A tyrosine set in a helix, with leucine, aspartate and lysine side chains nearby, marks the binding site on this target, a protein from Clostridia containing the fourth winged-helix domain of elongation factor SelB. The binder is a nanobody, numbered sequentially along its chain. All structures and effects on binding described here are computed, and none is measured in a laboratory.

Target sequence: MLKTRILEKNCYEEAKKLIYDYIKKNGSITAAQWRDLLNTSRKYAVALLENFDSIKLTKRIDDKRVLQD

Starting nanobody: QVQLQESGGGLVQAGGSLRLSCAASERDLYIYAFGWFRQAPGREREFLAQIRWLLGSTYYAESVKDRTTISRDNAKNTVYLEMNNLNADDTGIYFCAARDLLDPSSGGRFQYWGQGTQVTVSS

Folding the sequences together gives this model.
């Protein structure tokens, strides 16, 4: 599901920029906030967050993500 | 900040269709949601449809959901509104609007507005 929708190259790169910009401005993001930003299913939103964690863009702390670095 | 310019308004026959365009002036549109609104004389502004630029996901007002399509074209930085089966109640000024998704304190309000384009439905 994530692979067919988010793995379009331009969409994935823009999603990375969006979460980076959001966290840089606001400090952190929750999964619910991310789902609302994307306006998509919880499954898609969480799958992207897990990908961002795996590539070390974000780091999960409790129920939210912050930028890794 | 994003600047918005609507076009495609004018006179339309009842039962016909409209297609409006909204050109956005900013390059990083993925941070925005875009919406279409309309306002008939003497009435409050009415929400019609909204699109998230990034994934293209949409949301429609229930009253127009069955005959309305919002879309966008990444290459042209343009948001579109198509509405079919028009009637006289669809007459009004149609506005494109944008909401900056990076600011959660806005409460979901659209902050940036175009000048509007008139649509008039004749019988």
């Amino acid at each position: 599901m994530l692979k067919t929708r988010i793995l379009e190259k331009n969409c994935y790169e823009e999603a990375k920029k969006l979460i980076y910009d959001y966290i840089k401005k606001n400090g952190s993001i929750t999964a619910a906030q991310w789902r609302d930003l994307l306006n998509t299913s919880r499954k898609y939103a969480v799958a992207l967050l897990e990908n961002f964690d795996s590539i070390k863009l974000t780091k999960r702390i409790d129920d939210k993500r912050v930028l890794q670095d | 900040q994003v600047q918005l310019q609507e076009s495609g308004g004018g006179l339309v026959q009842a039962g016909g269709s409209l297609r409006l365009s909204c050109a956005a002036s900013e390059r990083d549109l993925y941070i925005y949601a875009f919406g279409w609104f309309r306002q008939a004389p003497g009435r409050e502004r009415e929400f019609l449809a909204q699109i998230r630029w990034l994934l293209g996901s949409t949301y429609y007002a229930e009253s127009v959901k069955d005959r309305t399509t919002i879309s966008r074209d990444n290459a042209k930085n343009t948001v579109y509104l198509e509405m079919n089966n028009l009637n006289a109640d669809d007459t009004g000024i149609y506005f494109c609007a944008a909401r900056d998704l990076l600011d959660p304190s806005s409460g979901g309000r659209f902050q940036y507005w175009g000048q509007g384009t008139q649509v008039t439905v004749s019988s």

In the starting design, Y30 of CDR1 lies against target E14, K17 and L18 and hydrogen-bonds to D21. In CDR2, L54 covers target C11, E14 and A15, and L55 covers I6, L38 and T40, while R52 and S57 bond to the backbone from D36 to N39. In CDR3, L101, L102 and P104 together meet target D21, Y22, N26 and L37. Substitutions always refer to the binder.

## Trial 1: I31Q+D103E

Consider I31Q+D103E, which is predicted to improve binding over the starting design. Position 31 in CDR1 stays peripheral, grazing target L18. In CDR3, D103 hardly reaches target K25, whereas the longer E103 forms a salt bridge with it. Binder L102 gains target L18, although L102 and P104 lose contact with N26. The added reach plausibly explains the gain, but neither substitution is tested alone. Both are carried forward.

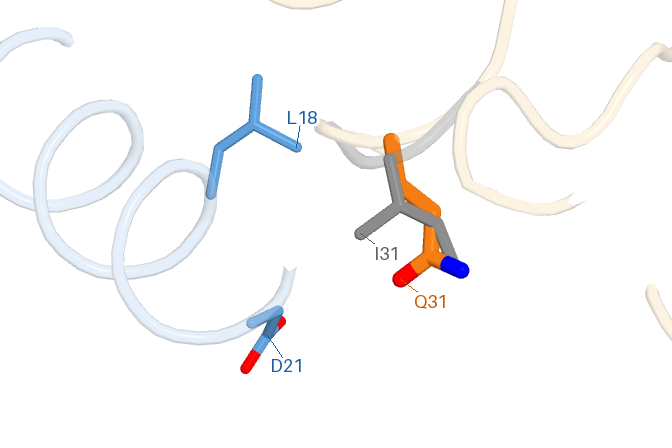
I31Q beside target L18 and D21, with the old side chain gray, the new one orange and target residues blue. Each close-up shows one of several predicted models, with close polar atoms joined by dashes; some don't hold up in repeat predictions, and the text doesn't count them.

## Trial 2: Y30L+S57L

Following Y30L+S57L, the binder is predicted to bind far more weakly than the best design so far, and it cannot be placed reliably on the target. Leucine lacks both the hydroxyl that Y30 offers to target D21 and the one that S57 offers to N39. Either loss could be responsible.

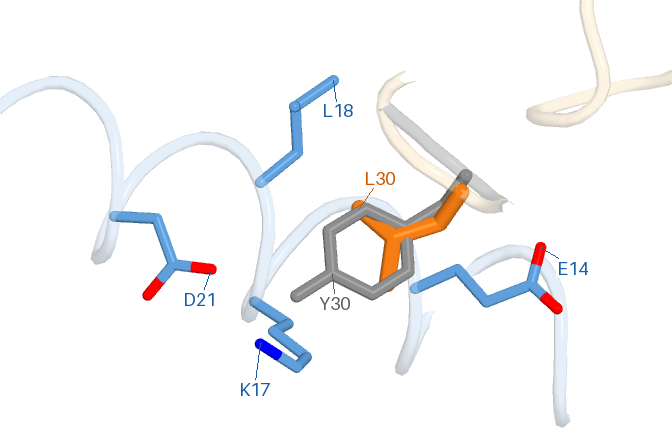
Y30L with target E14, K17, L18 and D21.

## Trial 3: L54N+S57A

When L54N+S57A is introduced into the best design so far, predicted binding is greatly weakened, with no dependable pose. Asparagine puts a polar amide where L54 rests on target E14 and A15, and alanine removes the hydroxyl available to N39. The two CDR2 effects cannot be separated.

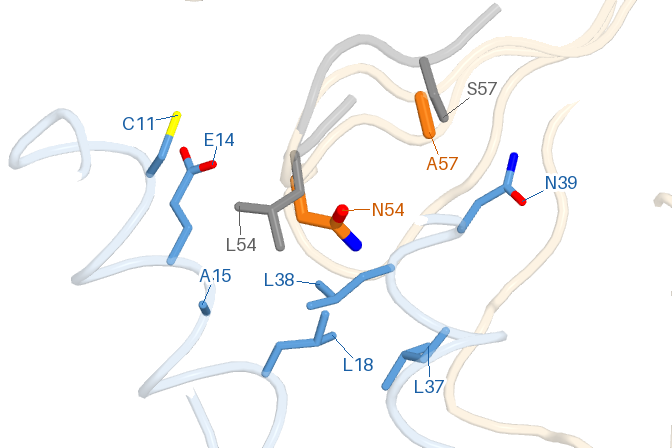
L54N+S57A with target C11, E14, A15, L18, L37, L38 and N39.

## Trial 4: Y30S+S57A

For Y30S+S57A, the computed result is a large loss relative to the best design so far, and the binding mode is uncertain. Serine keeps a hydroxyl at position 30 but is probably too short to reach target D21 or cover L18. Position 57 loses its hydroxyl at the same time.

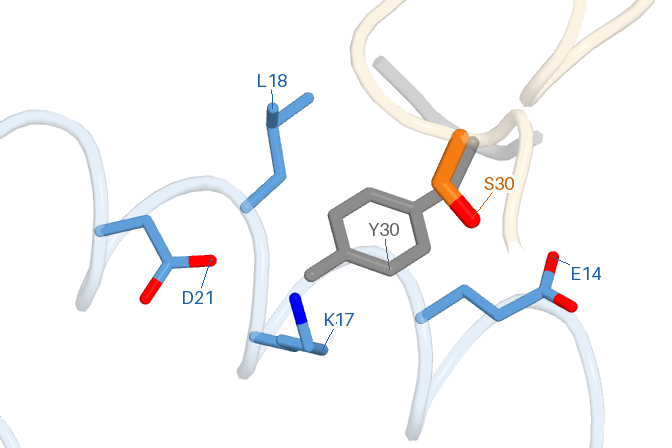
Y30S with target E14, K17, L18 and D21.

## Trial 5: Q31S+E103N

Next to the best design so far, Q31S+E103N is expected to bind worse. S31 skims target L18 much as glutamine does. The shorter, neutral N103 makes only marginal contact with target K25, so the missing salt bridge is the likelier cause.

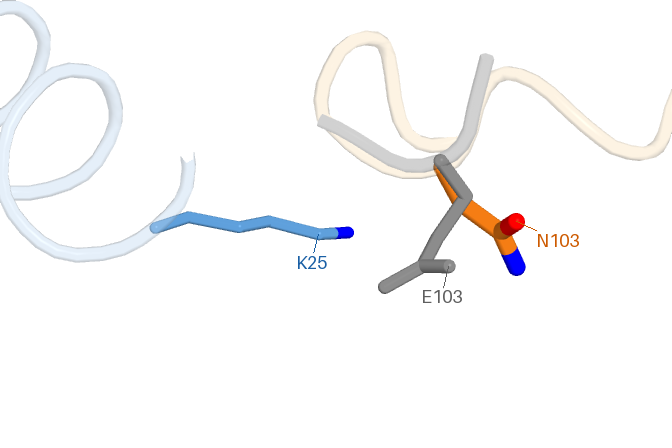
E103N beside target K25.

## Trial 6: L55G

The L55G variant, built from the best design so far, is the weaker binder in the prediction. L55 lies on target L38 and T40, whereas glycine keeps no steady contact. Small gains elsewhere, including binder L54 reaching target L18, apparently do not make up for the lost hydrophobic packing.

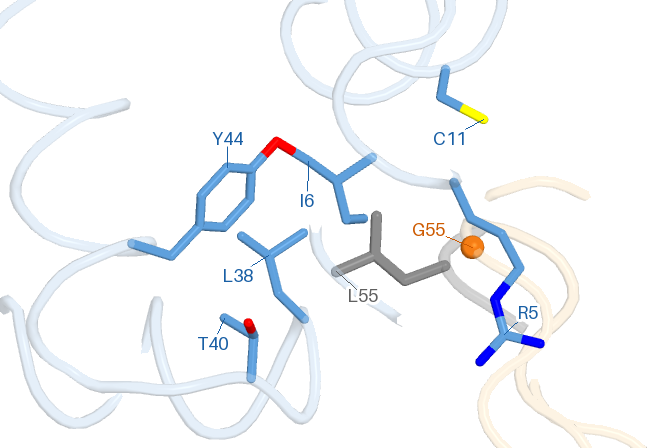
L55G with target R5, I6, C11, L38, T40 and Y44.

## Trial 7: Y30W+L55N

Consider Y30W+L55N, which sharply worsens predicted binding and leaves no trustworthy pose. Tryptophan is aromatic but bulkier than tyrosine, with no hydroxyl for target D21. Asparagine brings a polar group to the patch at target L38, so the loss cannot be assigned to tryptophan alone.

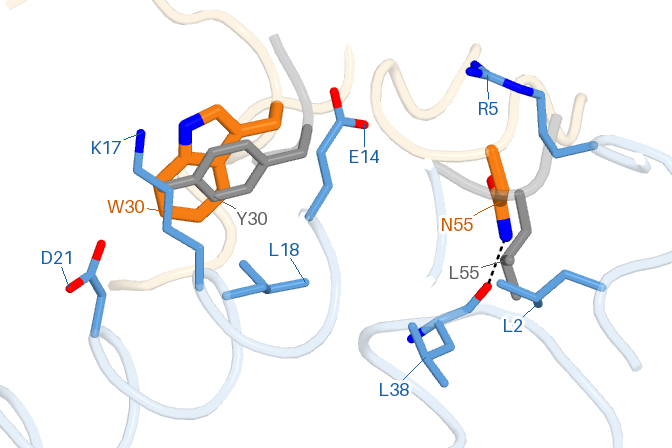
Y30W+L55N with target L2, R5, E14, K17, L18, D21 and L38.

## Trial 8: Y30R

Following Y30R, modelled binding is far weaker, and the complex cannot be predicted with confidence. This substitution isolates position 30. Arginine could in principle pair with target E14 or D21, but it also brings positive charge toward K17. The site seems to prefer tyrosine's flat ring and precisely placed hydroxyl.

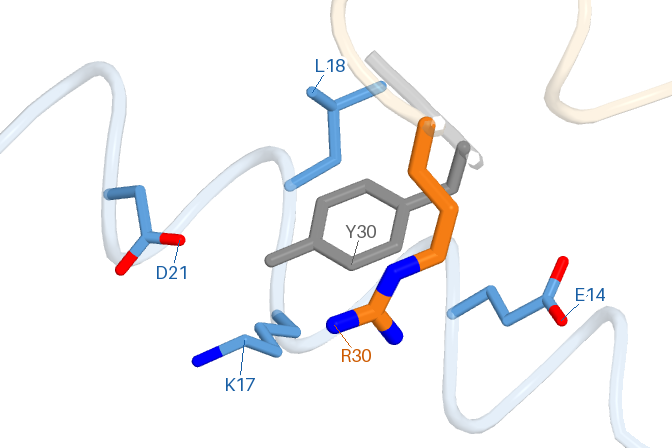
Y30R with target E14, K17, L18 and D21.

## Trial 9: Q31H+R52W

When Q31H+R52W is introduced, predicted binding improves on the best design so far. H31 still only brushes target L18. W52 gives up arginine's hydrogen bonds to the backbone of target D36 and L37 but keeps its packing on N39. A broad ring may suit this surface, although the contacts do not explain the gain and histidine may contribute. Both substitutions are carried forward.

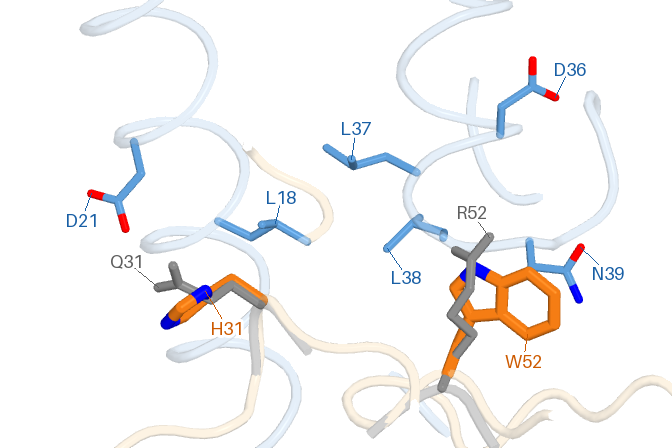
R52W+Q31H with target L18, D21, D36, L37, L38 and N39.

## Trial 10: L55I+L101K

For L55I+L101K, the computed result is a large loss against the best design so far. L55 by now spans target L38, T40 and Y44, whereas the β-branched isoleucine keeps only L38. K101 replaces a glancing contact on target L37 with a bond to its backbone, while binder S57 loses packing and a backbone bond at N39. A poorer CDR2 fit and the new charge are both possible causes.

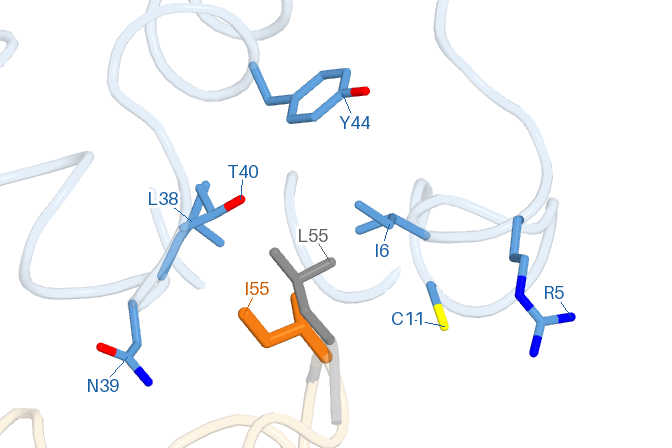
L55I with target R5, I6, C11, L38, N39, T40 and Y44.

## Trial 11: L102F

Next to the best design so far, L102F is predicted to bind much worse. The ring keeps leucine's contacts with target L18, D21 and Y22 and adds L37. However, the backbone hydrogen bond from position 102 to target K25 disappears, as does the packing of binder S57 on N39. The extra bulk may shift how the nanobody sits, so wider contact need not mean better fit.

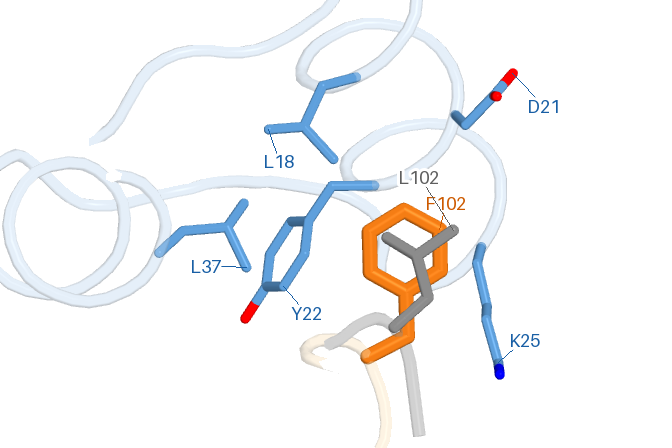
L102F with target L18, D21, Y22, K25 and L37.

## Trial 12: Y30L+L102R

The Y30L+L102R variant is expected to be a far weaker binder than the best design so far, and its placement is unresolved. It removes the ring and hydroxyl facing target L18 and D21. It also puts a long cation where L102 meets target L18 and Y22, close to the like-charged K25.

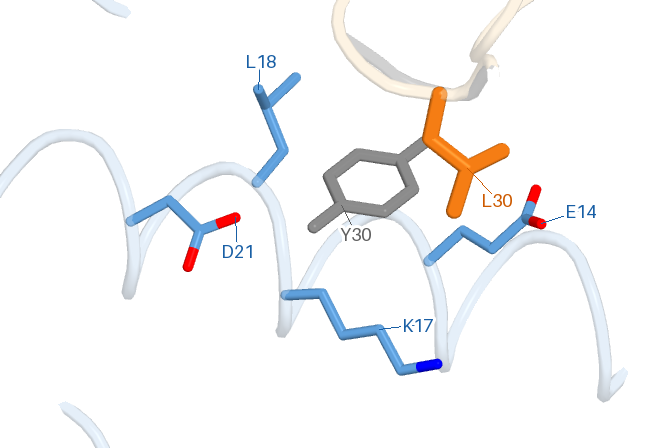
Y30L laid onto the earlier design's pose, with target E14, K17, L18 and D21.

## Trial 13: E103Y

Consider E103Y, which improves predicted binding. Tyrosine trades the salt bridge to target K25 for a hydrogen bond and packing against the same lysine. Binder L101 settles on target L37 and P104 on Y22, while L102 leaves L18 and moves its backbone bond from K25 to N26. Engaging both the hydrocarbon and polar parts of the lysine appears more useful than pairing with its charge. E103Y is carried forward.

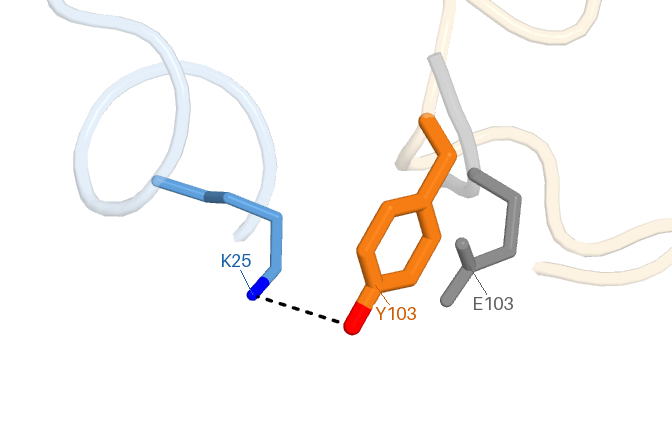
E103Y beside target K25.

## Trial 14: Y30G+L55V

Following Y30G+L55V, predicted binding is far weaker than for the best design so far, and no credible pose emerges. Glycine removes the side chain lying along target E14, K17 and L18. Valine is probably too short to span target L38, T40 and Y44.

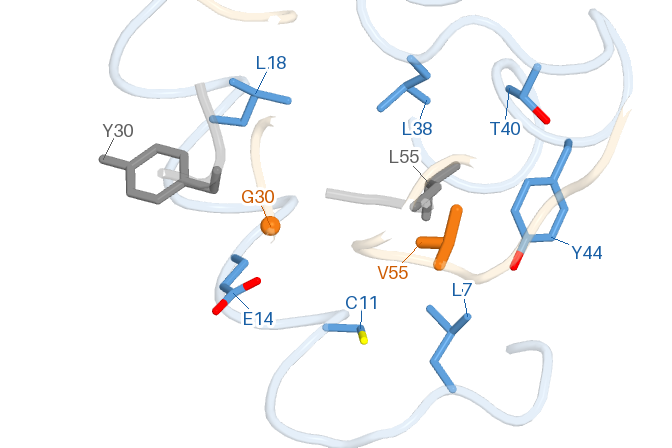
L55V+Y30G with target L7, C11, E14, L18, L38, T40 and Y44.

## Trial 15: Y30H+W52E

When Y30H+W52E is introduced, modelled binding is greatly weakened and the orientation becomes uncertain. Histidine is shorter than tyrosine and may not reach target D21. Glutamate replaces a ring now resting on target L38 and N39 with a negative charge near backbone carbonyls. Either could disrupt the fit.

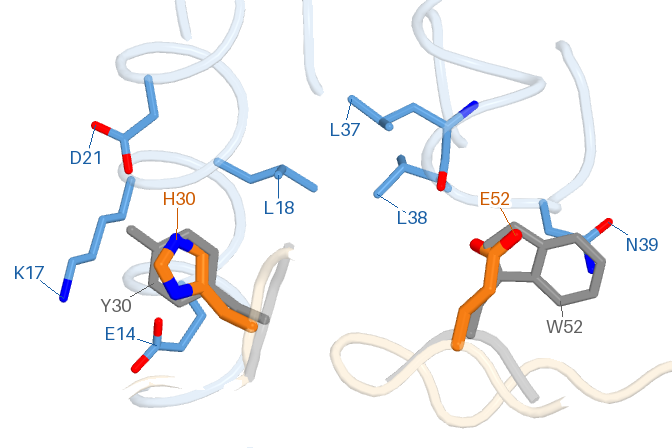
Y30H+W52E with target E14, K17, L18, D21, L37, L38 and N39.

## Trial 16: Y30E+P104Q

For Y30E+P104Q, the predicted result is a large loss, without a reliable complex. E30 would place an acid between target E14 and D21. Q104 removes a proline that lies against target Y22 and N26 and may also stiffen CDR3.

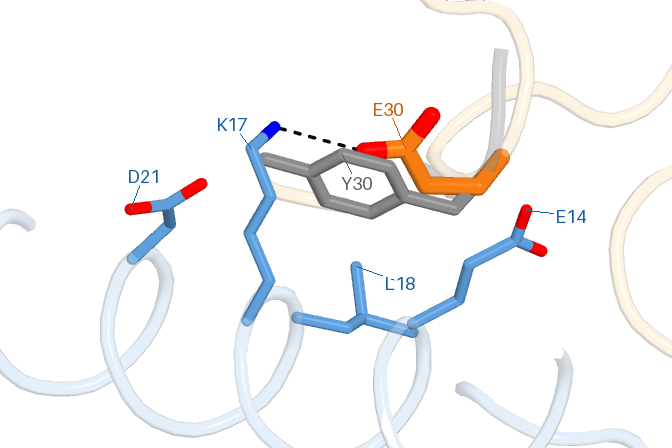
Y30E with target E14, K17, L18 and D21.

## Trial 17: L55E+Y103W

Next to the best design so far, L55E+Y103W is computed to bind much worse. E55 leaves target L38, T40 and Y44 for I6, and W103 keeps its packing on K25 but loses the hydrogen bond. Binder S57 no longer presses on target N39, and binder R72 approaches the like-charged target R5. These changes suggest a displaced interface, to which both substitutions may contribute.

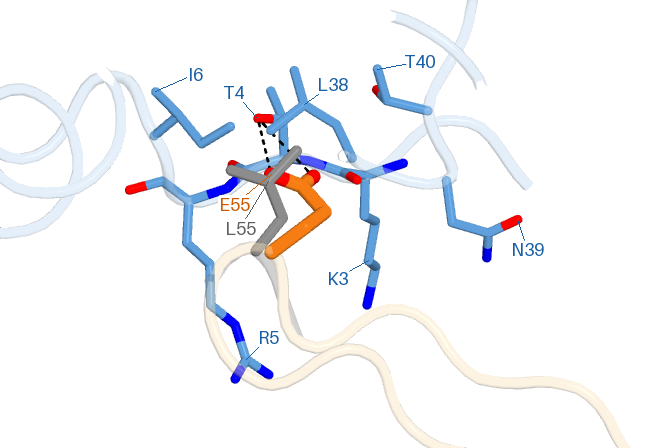
L55E with target K3, T4, R5, I6, L38, N39 and T40.

## Trial 18: L55H

The L55H variant is predicted to be a far weaker binder than the best design so far. Histidine keeps target L38 and Y44 but loses T40. That modest change hardly accounts for so large a drop, and a rigid, polar ring may simply suit this patch poorly.

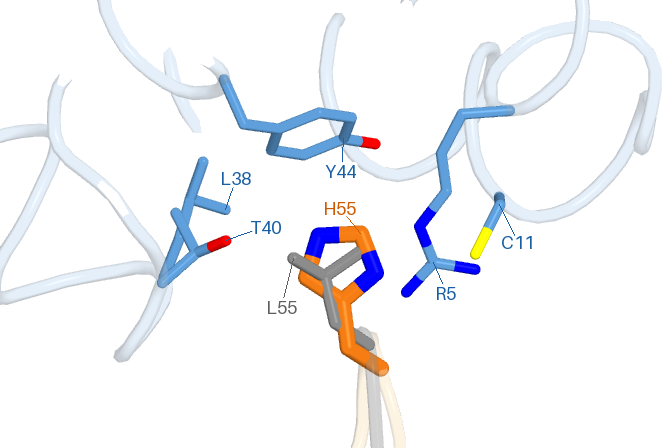
L55H with target R5, C11, L38, T40 and Y44.

## Trial 19: L54I+L102W

Consider L54I+L102W, which greatly worsens predicted binding and yields no convincing pose. Isoleucine alters the branching of a side chain fitted against target C11, E14, A15 and L38. Tryptophan probably crowds target D21, Y22 and K25, consistent with the phenylalanine result, although its effect is not isolated.

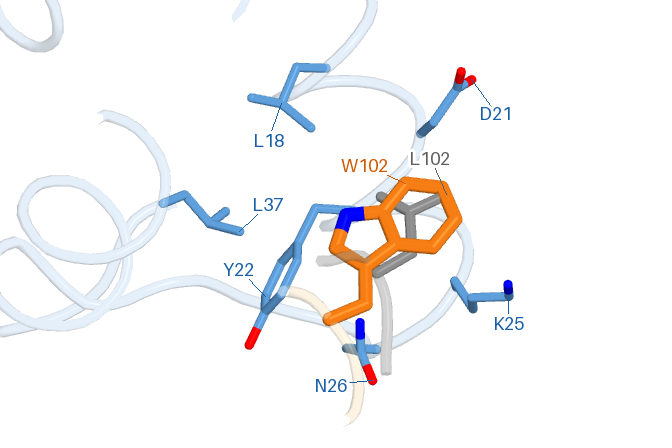
L102W with target L18, D21, Y22, K25, N26 and L37.

## Overall best design

The best design is that of trial 13, which carries I31H+R52W+D103Y relative to the start. It is predicted to bind far better than the starting nanobody, and its interface is modelled with confidence.

Final nanobody: QVQLQESGGGLVQAGGSLRLSCAASERDLYHYAFGWFRQAPGREREFLAQIWWLLGSTYYAESVKDRTTISRDNAKNTVYLEMNNLNADDTGIYFCAARDLLYPSSGGRFQYWGQGTQVTVSS

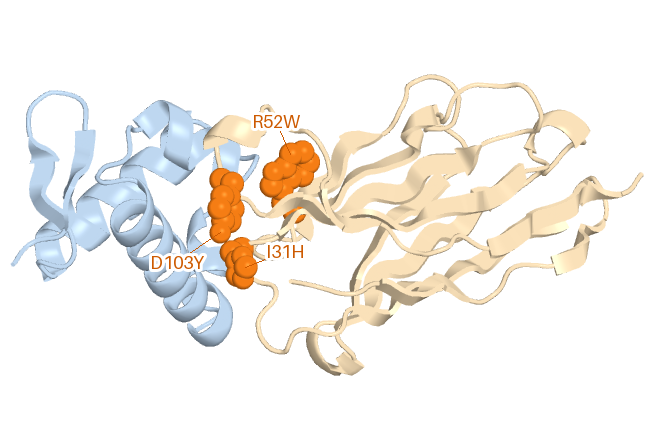
The whole final complex, with the target pale blue, the binder pale orange and side chains that differ from the start as orange spheres.

## What the target wants

In CDR1, the predictions favor tyrosine at position 30, lying along target E14, K17 and L18 and bonding to D21. Every variant lacking it fares far worse, although only arginine is tested alone. Position 31 makes little contact.

In CDR2, they favor leucine at 55, against target L38, T40 and Y44. Paired substitutions give less direct support to leucine at 54 by target C11 and A15, tryptophan at 52 over L38 and N39, and serine at 57 bonding to N39.

In CDR3, they favor leucine at 102 by target D21 and Y22, and tyrosine at 103, which both packs against and bonds to K25. L101 on target L37 and P104 on Y22 and N26 complete the contact, though neither is varied alone.

The predictions argue against replacing Y30, putting smaller, polar or β-branched residues at 55, and enlarging 102. The modelled interface rewards closely fitting leucines and well-placed aromatic rings, and neither extra bulk nor a new hydrogen bond guarantees a gain.